# Mutating an antibody Fv against a Vibrio DUF3990 domain-containing protein

The target was a DUF3990 domain-containing protein from Vibrio: MSKIFYHGSDDYLPPGTKLRNCVDYEGKWGAAGFYRGLEYHRPNKFTAHKDSVFLVKELEDLEYAGGGEEYTFLVVPKGDVTKHDMYWSTKVTELMDSGFCVESDVVKEAALKYWSGEASEAPAWEYMCKEAIVLRVFDWDVDSSLIKDARTVLEQKKILRREQTLCPS

The starting Fv, with VH and VL each numbered sequentially: VH: QVQLLQSGAELVRPGSSVKISCKASGYDSDYQSIHWVKQRPGQGLEWIGQIRPKRNFKHYNGNFRDKATLTADKSSSTAYMHLSSLTSEDSAVYFCARGPGNRRDFAYWGQGTLVTVSA VL: DIQMTQSPASLSVSVGETVTITCRASENIYNKLIWYQQKQGKSPQLLVYAASKLADGVPSRFSGSGSGTQYSLKINSLQSEDFGSYYCQHSGIFSVTFGAGTKLEIK

The predicted pose of the binder on its target:
């Protein structure tokens, strides 16, 4: 069963749209420290950022992931998906903004942790794939309130289930 | 409905520090970065930085990296900005701001917090 | 960092006139250009996002245009409530840059 993800886009995408990267990320990000640092150290087996569609599982992570900002979509990836902790891309940015060159050991170490999928203490996951299918637009007013209500119900059930387990006769 | 409510005006001495709060409300208030903006009297707008309340992600304008520290309380949807080693150049109105949904245009602004640094 | 050059710094105009304010980015910003109005003593208010999209409640006499590095805000048939300061902005993922502002004054 395919997992459902979120994707940001500046264009409205009808249901069934086959997403592939059409954005010039090299032009858009080519001077940015995170892009330069990550791409310089990218192992050959990974798809380049310029050729990728960016997804998240958590709305809390969407702002930092690749893609656009105007619309949010529910999507399903097609084919291979790789998983990367944006803590490490943020770390690469910090190091290069502080004056470390891309070749430095500290930039290399952070970049390789990104590519390897190593988790930080509080990971913020972005997912990269070559293709995804759009299911529908995410409505920030309706759908976000439903998610908060559902999370509240699940947390209440988790508490009740724990109390039942702790107080068996 | 999104609202950003900031803490009240501060009158402080040079060399001291101040902490300003910004309480966000709305269904999506936990999903967005809170941005901070400085405006000196009669001057333009200057971006200080941003914080993602649900993640340990912060990003600063380089001019403020040693001046401002951003924190957040996830349970109360409140962002904070700490300004250190205050000088007269820090006297300004400070705003918090955010966008709707995942957008980065600041559709929502706090009312502003006046900080006056006076000997 | 992306630099935003806003012009003019000030304008003195009469009610009913048409005004154009410009903003130039140091590199292509892919229509990620935002306009705000700020009245004295108040918070900024969003006018335009994505270069040309009017925010909710903004009168149709306001319009944004441009692409690449060159963007404009146009105010047709100025009203008395339109006087104040105007700012352009670019917002990237980890960077925000404002133009220096344009003060629009009654003649």
């Amino acid at each position: 069963m395919s997992k459902i993800f979120y994707h940001g886009s500046d264009d409205y995408l009808p249901p069934g749209t086959k997403l592939r990267n059409c954005v010039d990320y090299e032009g858009k990000w080519g001077a940015a420290g995170f892009y330069r640092g990550l791409e310089y150290h990218r192992p050959n087996k990974f798809t380049a950022h310029k050729d990728s569609v960016f997804l998240v599982k958590e709305l809390e992570d969407l702002e930092y992931a690749g893609g656009g900002e105007e619309y949010t979509f529910l999507v399903v990836p097609k084919g291979d998906v790789t998983k990367h902790d944006m803590y490490w891309s943020t770390k690469v940015t910090e190091l290069m903004d502080s004056g470390f060159c891309v070749e430095s050991d500290v930039v290399k170490e952070a970049a390789l942790k990104y590519w390897s999928g190593e988790a930080s203490e509080a990971p913020a996951w972005e997912y990269m794939c070559k293709e995804a299918i759009v299911l529908r637009v995410f409505d920030w007013d309706v759908d976000s309130s439903l998610i908060k209500d559902a999370r509240t119900v699940l947390e209440q059930k988790k508490i009740l289930r724990r109390e039942q387990t702790l107080c068996p006769s | 409905q999104v609202q950003l409510l900031q803490s009240g005006a501060e009158l402080v001495r040079p060399g001291s520090s101040v902490k300003i709060s910004c309480k966000a409300s709305g269904y999506d208030s936990d999903y967005q970065s809170i941005h901070w903006v400085k405006q000196r009297p009669g001057q333009g707008l200057e971006w200080i930085g941003q914080i993602r309340p649900k993640r340990n992600f912060k990003h600063y304008n380089g001019n403020f990296r040693d001046k401002a520290t951003l924190t957040a309380d996830k349970s109360s949807s409140t962002a904070y900005m700490h300004l250190s080693s205050l000088t007269s150049e820090d006297s300004a109105v400070y705003f918090c701001a955010r966008g709707p949904g995942n957008r980065r245009d600041f559709a929502y602004w706090g009312q502003g917090t006046l900080v006056t640094v006076s000997a | 960092d992306i630099q935003m050059t806003q012009s003019p710094a000030s304008l003195s105009v009469s009610v009913g006139e048409t005004v154009t304010i410009t903003c130039r980015a140091s590199e292509n910003i892919y229509n990620k250009l935002i306009w705000y109005q700020q009245k004295q003593g108040k918070s900024p208010q969003l006018l335009v996002y994505a270069a040309s999209k009017l925010a909710d409640g903004v009168p149709s006499r306001f319009s944004g245009s441009g692409s690449g590095t060159q963007y404009s805000l146009k105010i047709n048939s100025l009203q008395s409530e339109d006087f104040g300061s105007y700012y352009c902005q670019h917002s990237g993922i980890f960077s925000v840059t404002f133009g220096a502002g344009t003060k629009l004054e009654i003649k």

All structures and effects described here were predicted by computation and assessed at the binding interface, with nothing measured experimentally.

## CDR-H2 and CDR-H1 near target Asp61 and Trp140

The first candidate, VH R55Q, was predicted to be harmless, performing about as well as the starting design, which remained the reference. In CDR-H2, VH Arg55 had formed a salt bridge with target Asp61. Glutamine hydrogen-bonded to that aspartate and to the backbone of target Pro123, and lay against target Ala122 and Ala124. These contacts may have compensated for the lost charge pair.

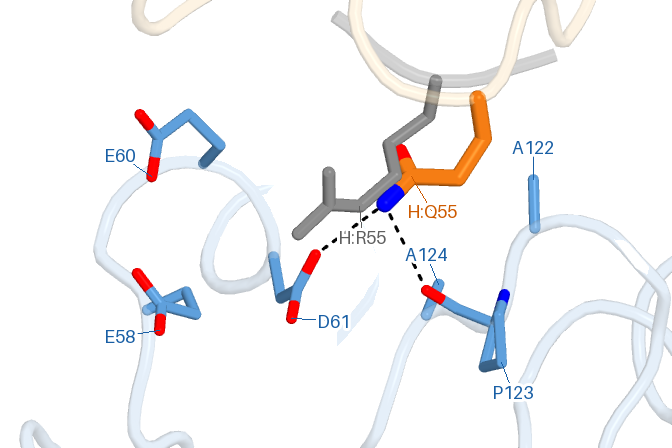
VH R55Q is shown with the old side chain in gray, the new one in orange and target residues, including Asp61, Ala122, Pro123 and Ala124, in blue. Throughout, dashed lines are the polar contacts of just the one model drawn; a bond that most other predictions lack is treated as absent in the text.

VH D28G, in CDR-H1, was also predicted to be harmless, and the reference stayed the same. VH Asp28 had rested against target Trp140, whereas glycine made no consistent contact. Since removing the side chain changed so little, that contact probably contributed little.

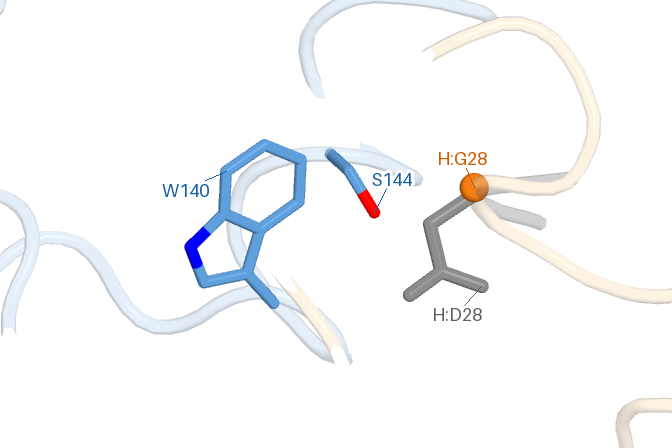
VH D28G is shown beside target Trp140 and Ser144.

## CDR-H1 and CDR-H3 near target Lys148, Glu69 and Glu70

Combining VH D30W with VH D105H was predicted to be very harmful, and neither mutation was kept. In the reference, VH Asp30 formed a salt bridge with target Lys148, while VH Asp105 in CDR-H3 sat near the like charge of target Glu69. Histidine might have eased that repulsion, and tryptophan might have been too bulky for its site. However, the candidate could not be placed reliably on the target, so neither idea could be checked and neither mutation singled out.

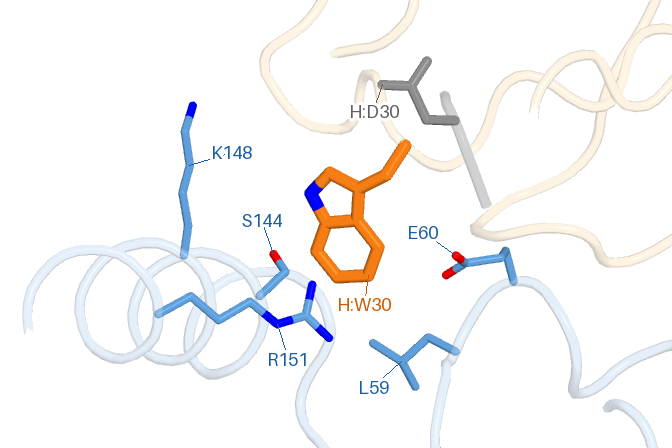
VH D30W is shown with target Leu59, Glu60, Ser144, Lys148 and Arg151.

A candidate carrying VH G101A and VH R103S, both in CDR-H3, was likewise predicted to be very harmful and was dropped. VH Gly101 had only grazed target Trp140, and VH Arg103 had lain against target Glu70. Again, no dependable binding arrangement emerged. Glycine permits backbone shapes that alanine disfavors, and arginine complements an acidic surface, so either loss could have mattered.

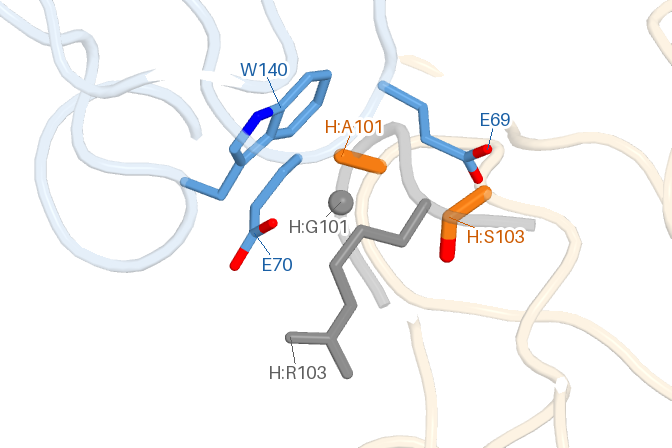
VH G101A and VH R103S are laid onto the reference pose, with target Glu69, Glu70 and Trp140.

## CDR-H1 and the VL loops

VH D28N together with VL S91M was predicted to be harmful, so the reference stood. VH Asn28 preserved the contact with target Trp140, and neither serine nor methionine at VL position 91 engaged the target steadily. The differences lay elsewhere: VH Asn102 and VH Arg104 lost their hydrogen bonds to the backbone of target Glu63, and VH Tyr31 lost contact with target Glu60.

New contacts, including a hydrogen bond from VH Gln50 to target Tyr64, apparently did not compensate. An indirect disturbance of CDR-H3 was plausible, although neither mutation was tried alone.

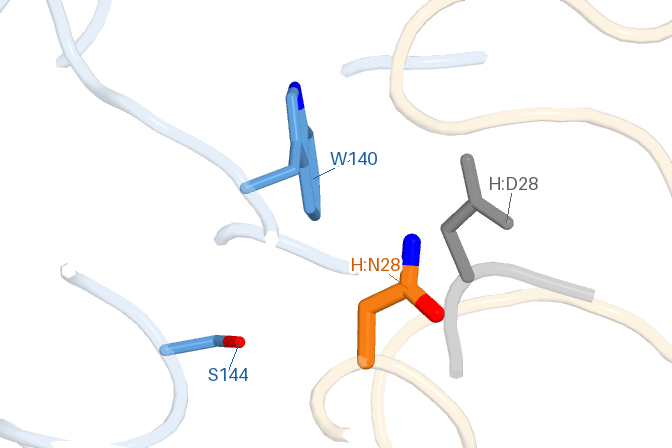
VH D28N is shown near target Trp140 and Ser144.

In CDR-L2, VL A50K was predicted to be harmless but offered no advantage and was not retained. Alanine had scarcely reached target Glu70, whereas lysine formed a salt bridge with it and hydrogen-bonded to the backbone of target Asp10. The extra contacts alone did not explain the unchanged outcome. VL Lys53 already paired with target Glu70, so a second lysine may have gained too little to repay the cost of shedding water.

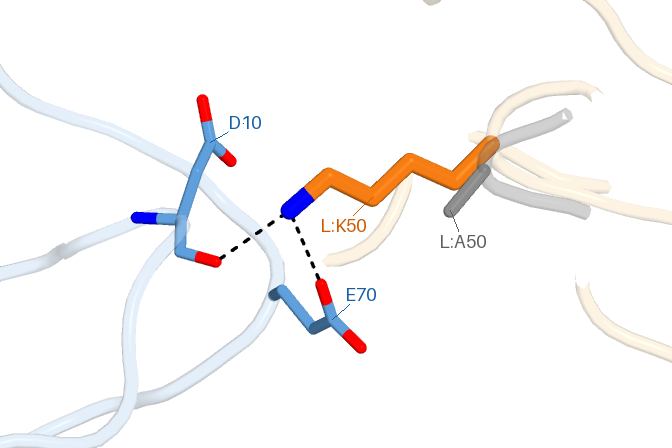
VL A50K is shown with target Asp10 and Glu70.

The pairing of VH Y31R and VL Y30W was predicted to be harmful and was set aside. VH Tyr31 had nestled against target Leu59, Glu60 and Trp140 while hydrogen-bonding to target Arg151. Arginine exchanged these contacts for a salt bridge with target Glu60 and brought its positive charge close to target Arg151. The salt bridge between VH Asp30 and target Lys148 also disappeared.

VL Trp30 kept the tyrosine's contact with target Lys28 and added target Gly27. Charge repulsion at VH position 31 was one possible cause, but a cost from the VL mutation could not be excluded.

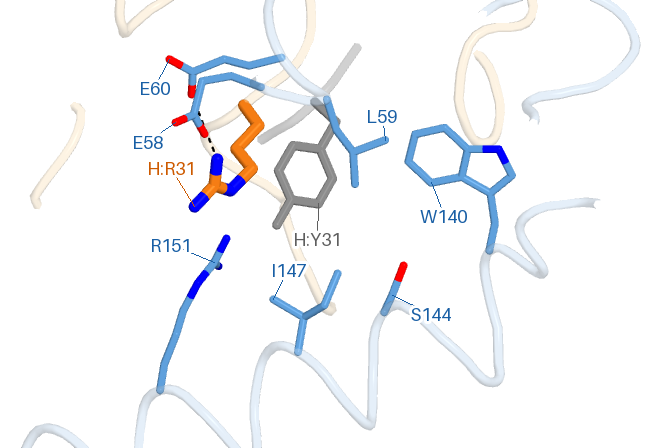
VH Y31R is shown among target residues including Leu59, Glu60, Trp140 and Arg151.

VH Y31L with VH Q32R was predicted to be harmless, leaving the reference in place. Of the tyrosine's partners, VH Leu31 retained only target Glu60. VH Arg32 brushed target Glu63 and Trp140 much as glutamine had, and also skimmed target Leu59. Elsewhere, VH Arg55 gained contact with target Pro123, and VH Asp30 again lost its salt bridge. The tyrosine's broad contacts thus seemed dispensable in this combination, suggesting that their loss did not fully explain the preceding result.

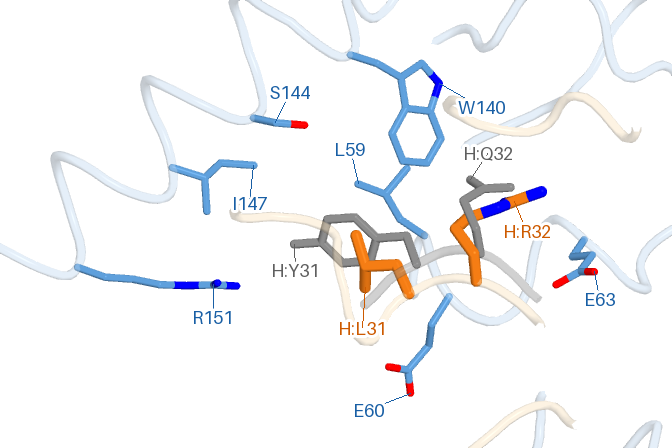
VH Y31L and VH Q32R are shown with target residues including Leu59, Glu60, Glu63 and Trp140.

## The loops around target Glu60, Glu63 and Tyr64

On its own, VH F57V in CDR-H2 was predicted to be harmful and was not adopted. Phenylalanine had spanned target Tyr64, Met86, Tyr87 and Ala124, but valine made only a glancing contact with target Tyr64. VH Tyr27 and VH Arg55 picked up contacts with target Asp141 and Glu60, respectively, while the VH Asp30 salt bridge was lost. Both side chains are hydrophobic, so this patch probably needed the reach and flat face of the ring.

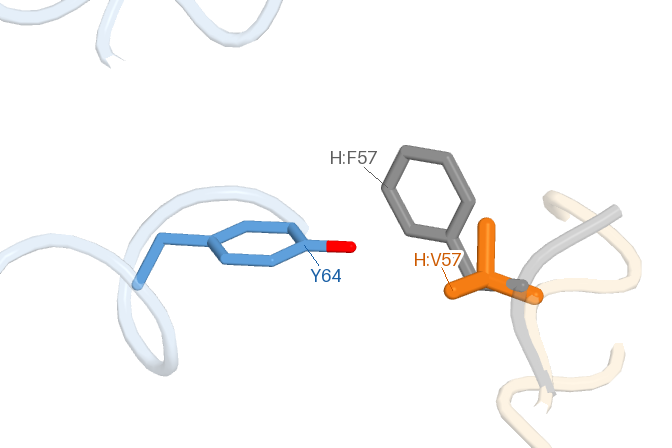
VH F57V is shown beside target Tyr64, with the reference binder laid onto the new pose.

The conservative CDR-L3 mutation VL S91T was predicted to be harmless and was not carried forward. Threonine, like serine, had no stable contact with the target. VH Asp30 lost its salt bridge to target Lys148 here too, without an evident penalty, which made that bridge a weak explanation for the harm in other candidates.

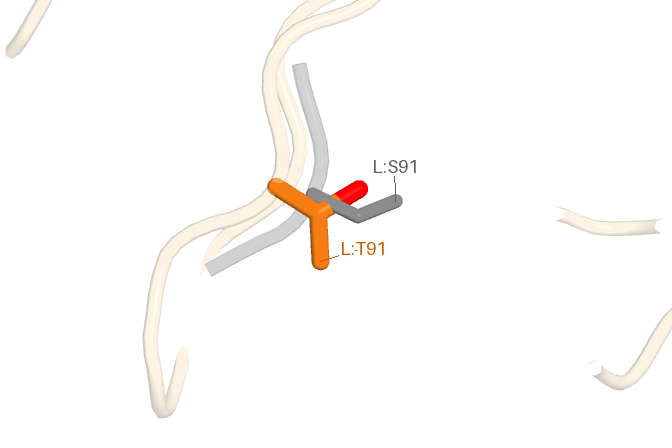
VL S91T is shown with no target residue close enough to be drawn.

VH R52V combined with the framework mutation VL Y49D was predicted to be very harmful and was discarded. VH Arg52 had hydrogen-bonded to the backbone of target Glu60, formed a salt bridge with target Glu63 and leaned on target Tyr64. Valine kept only a faint touch on the tyrosine, while VL Asp49 lost the marginal contact that VL Tyr49 had made with target Glu70.

The Fv shifted on the target, gaining some contacts but separating VH Tyr31 from target Leu59 and Trp140. Both the loss of a CDR-H2 anchor and the added negative charge near an acidic patch could have contributed.

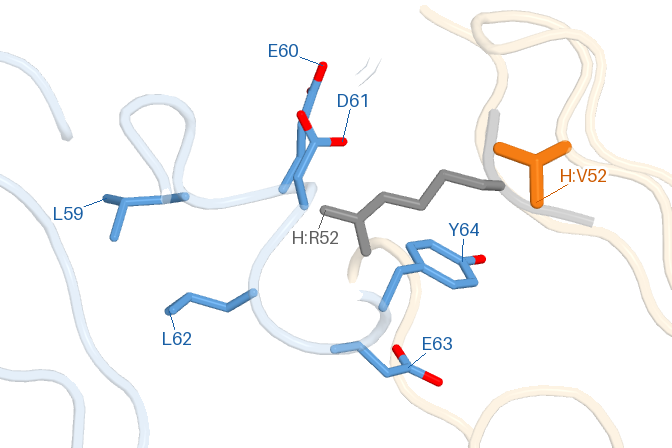
VH R52V is shown along the target stretch from Leu59 to Tyr64.

The candidate with VH S33G and VL Y49F was predicted to be harmful, and the reference was unchanged. VH Ser33 had hydrogen-bonded to target Glu63 through its backbone, and to target Glu63 and Tyr64 through its side chain. Glycine hardly touched the glutamate. VL Phe49, like the tyrosine before it, only skirted target Glu70. The missing hydrogen bonds offered a reasonable explanation, although the two mutations were not separated.

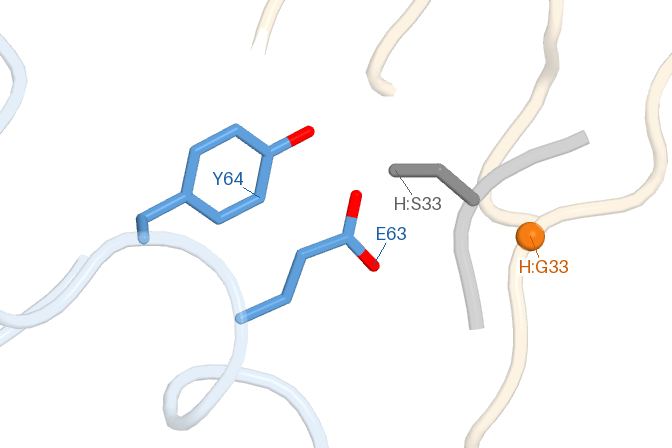
VH S33G is shown with target Glu63 and Tyr64.

VH Y27M together with VL F94Y was predicted to be helpful, and this candidate became the reference. VH Met27 reproduced the tyrosine's contact with target Ser145 and its backbone hydrogen bond to target Lys148. In CDR-L3, VL Phe94 had touched only target Tyr64, whereas VL Tyr94 also reached target Phe34, Thr90 and Thr93. A ring with a polar tip may have suited this mixture of aromatic and hydroxyl-bearing residues, but the gain could be assigned only to the pair.

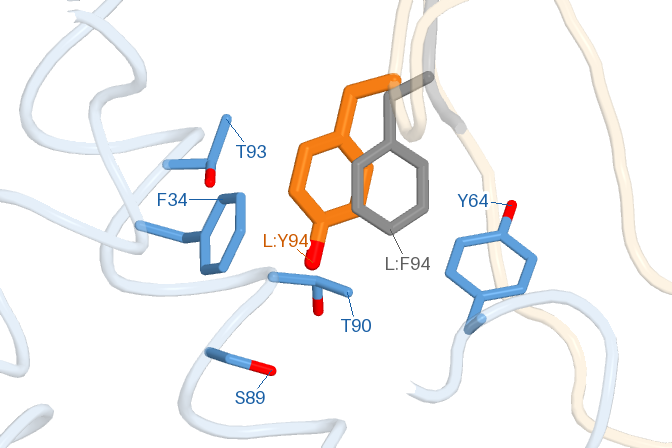
VL F94Y is shown with target Phe34, Tyr64, Ser89, Thr90 and Thr93.

Added to that reference, VH R52H was predicted to be very helpful and was carried forward. Histidine preserved arginine's hydrogen bond to the backbone of target Glu60 and its contact with target Tyr64. It gave up the salt bridge and packing with target Glu63 and settled against target Glu60. Elsewhere, VL Ile93 gained contact with target Tyr64, and VH Arg103 lost contact with target Glu69.

A compact polar ring may have fitted this helix better than a long, flexible side chain. Unlike the valine tried earlier, it could still donate a hydrogen bond, so smaller size alone was unlikely to explain the benefit.

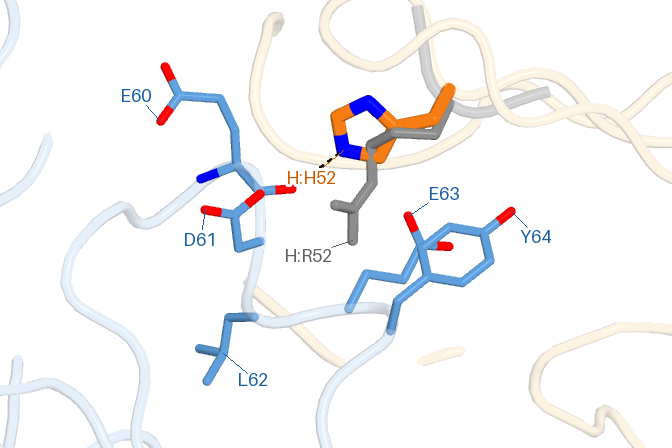
VH R52H is shown along the target stretch from Glu60 to Tyr64.

Nearby in CDR-H2, VH K54W was predicted to be harmful relative to the updated reference and was rejected. Lysine and tryptophan both lay against target Glu60, so the contacts did not account for the difference. Lysine's positive charge may have complemented this acidic surface even without a salt bridge.

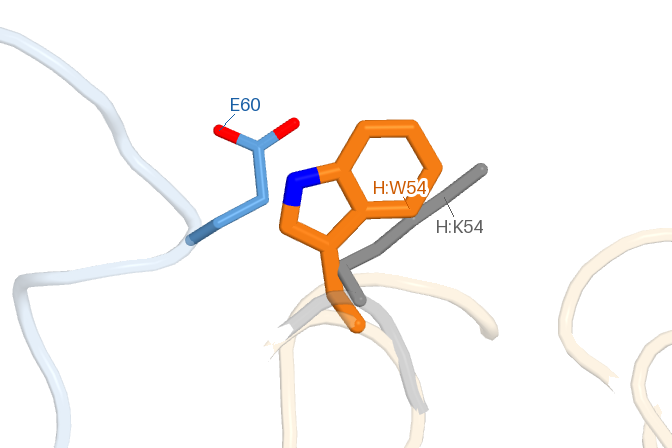
VH K54W is shown beside target Glu60.

## The interface as a whole

The best design carried VH Y27M, VH R52H and VL F94Y. It was predicted to be far better than the start, with a confidently modelled interface.

Its sequence was: VH: QVQLLQSGAELVRPGSSVKISCKASGMDSDYQSIHWVKQRPGQGLEWIGQIHPKRNFKHYNGNFRDKATLTADKSSSTAYMHLSSLTSEDSAVYFCARGPGNRRDFAYWGQGTLVTVSA VL: DIQMTQSPASLSVSVGETVTITCRASENIYNKLIWYQQKQGKSPQLLVYAASKLADGVPSRFSGSGSGTQYSLKINSLQSEDFGSYYCQHSGIYSVTFGAGTKLEIK

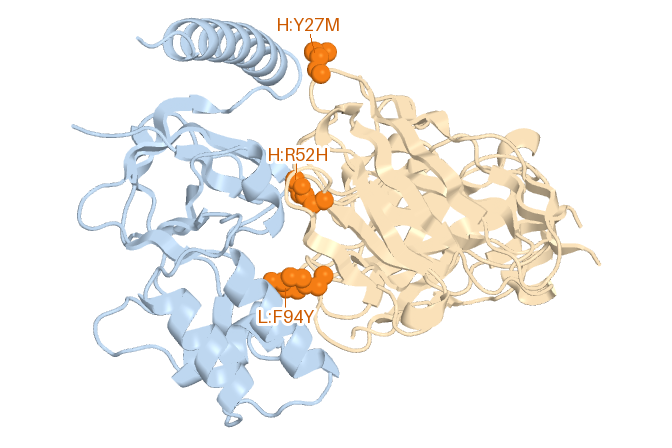
The whole final complex is shown with the target in pale blue, the binder in pale orange and the side chains that differ from the start as orange spheres.

The predictions favored a binder that surrounded target Tyr64 with rings and hydrogen-bonded to the helix carrying it. The clearest evidence supported histidine at VH position 52 and a large aromatic side chain at VH position 57. Paired mutations gave more tentative support to tyrosine at VL position 94, alongside VH Met27, and to a small hydrogen-bonding serine at VH position 33.

Around this center, the favored design met acidic residues with positive ones: VH Lys54 at target Glu60, VH Arg104 and VL Lys32 at target Glu69, and VH Arg103 and VL Lys53 at target Glu70. It also preserved the hydrogen bonds from VH Asn102 and VH Arg104 to the backbone of target Glu63. Individual salt bridges were a poor guide, since those at VH positions 30, 52 and 55 could be lost without predicted harm, and adding one at VL position 50 brought no gain.

The predictions argued against valine at VH position 57 and tryptophan at VH position 54. With less certainty about the individual causes, they also discouraged placing positive charge beside target Arg151, adding negative charge near target Glu70, removing the hydrogen bonds at VH positions 33 and 52, and disturbing CDR-H3.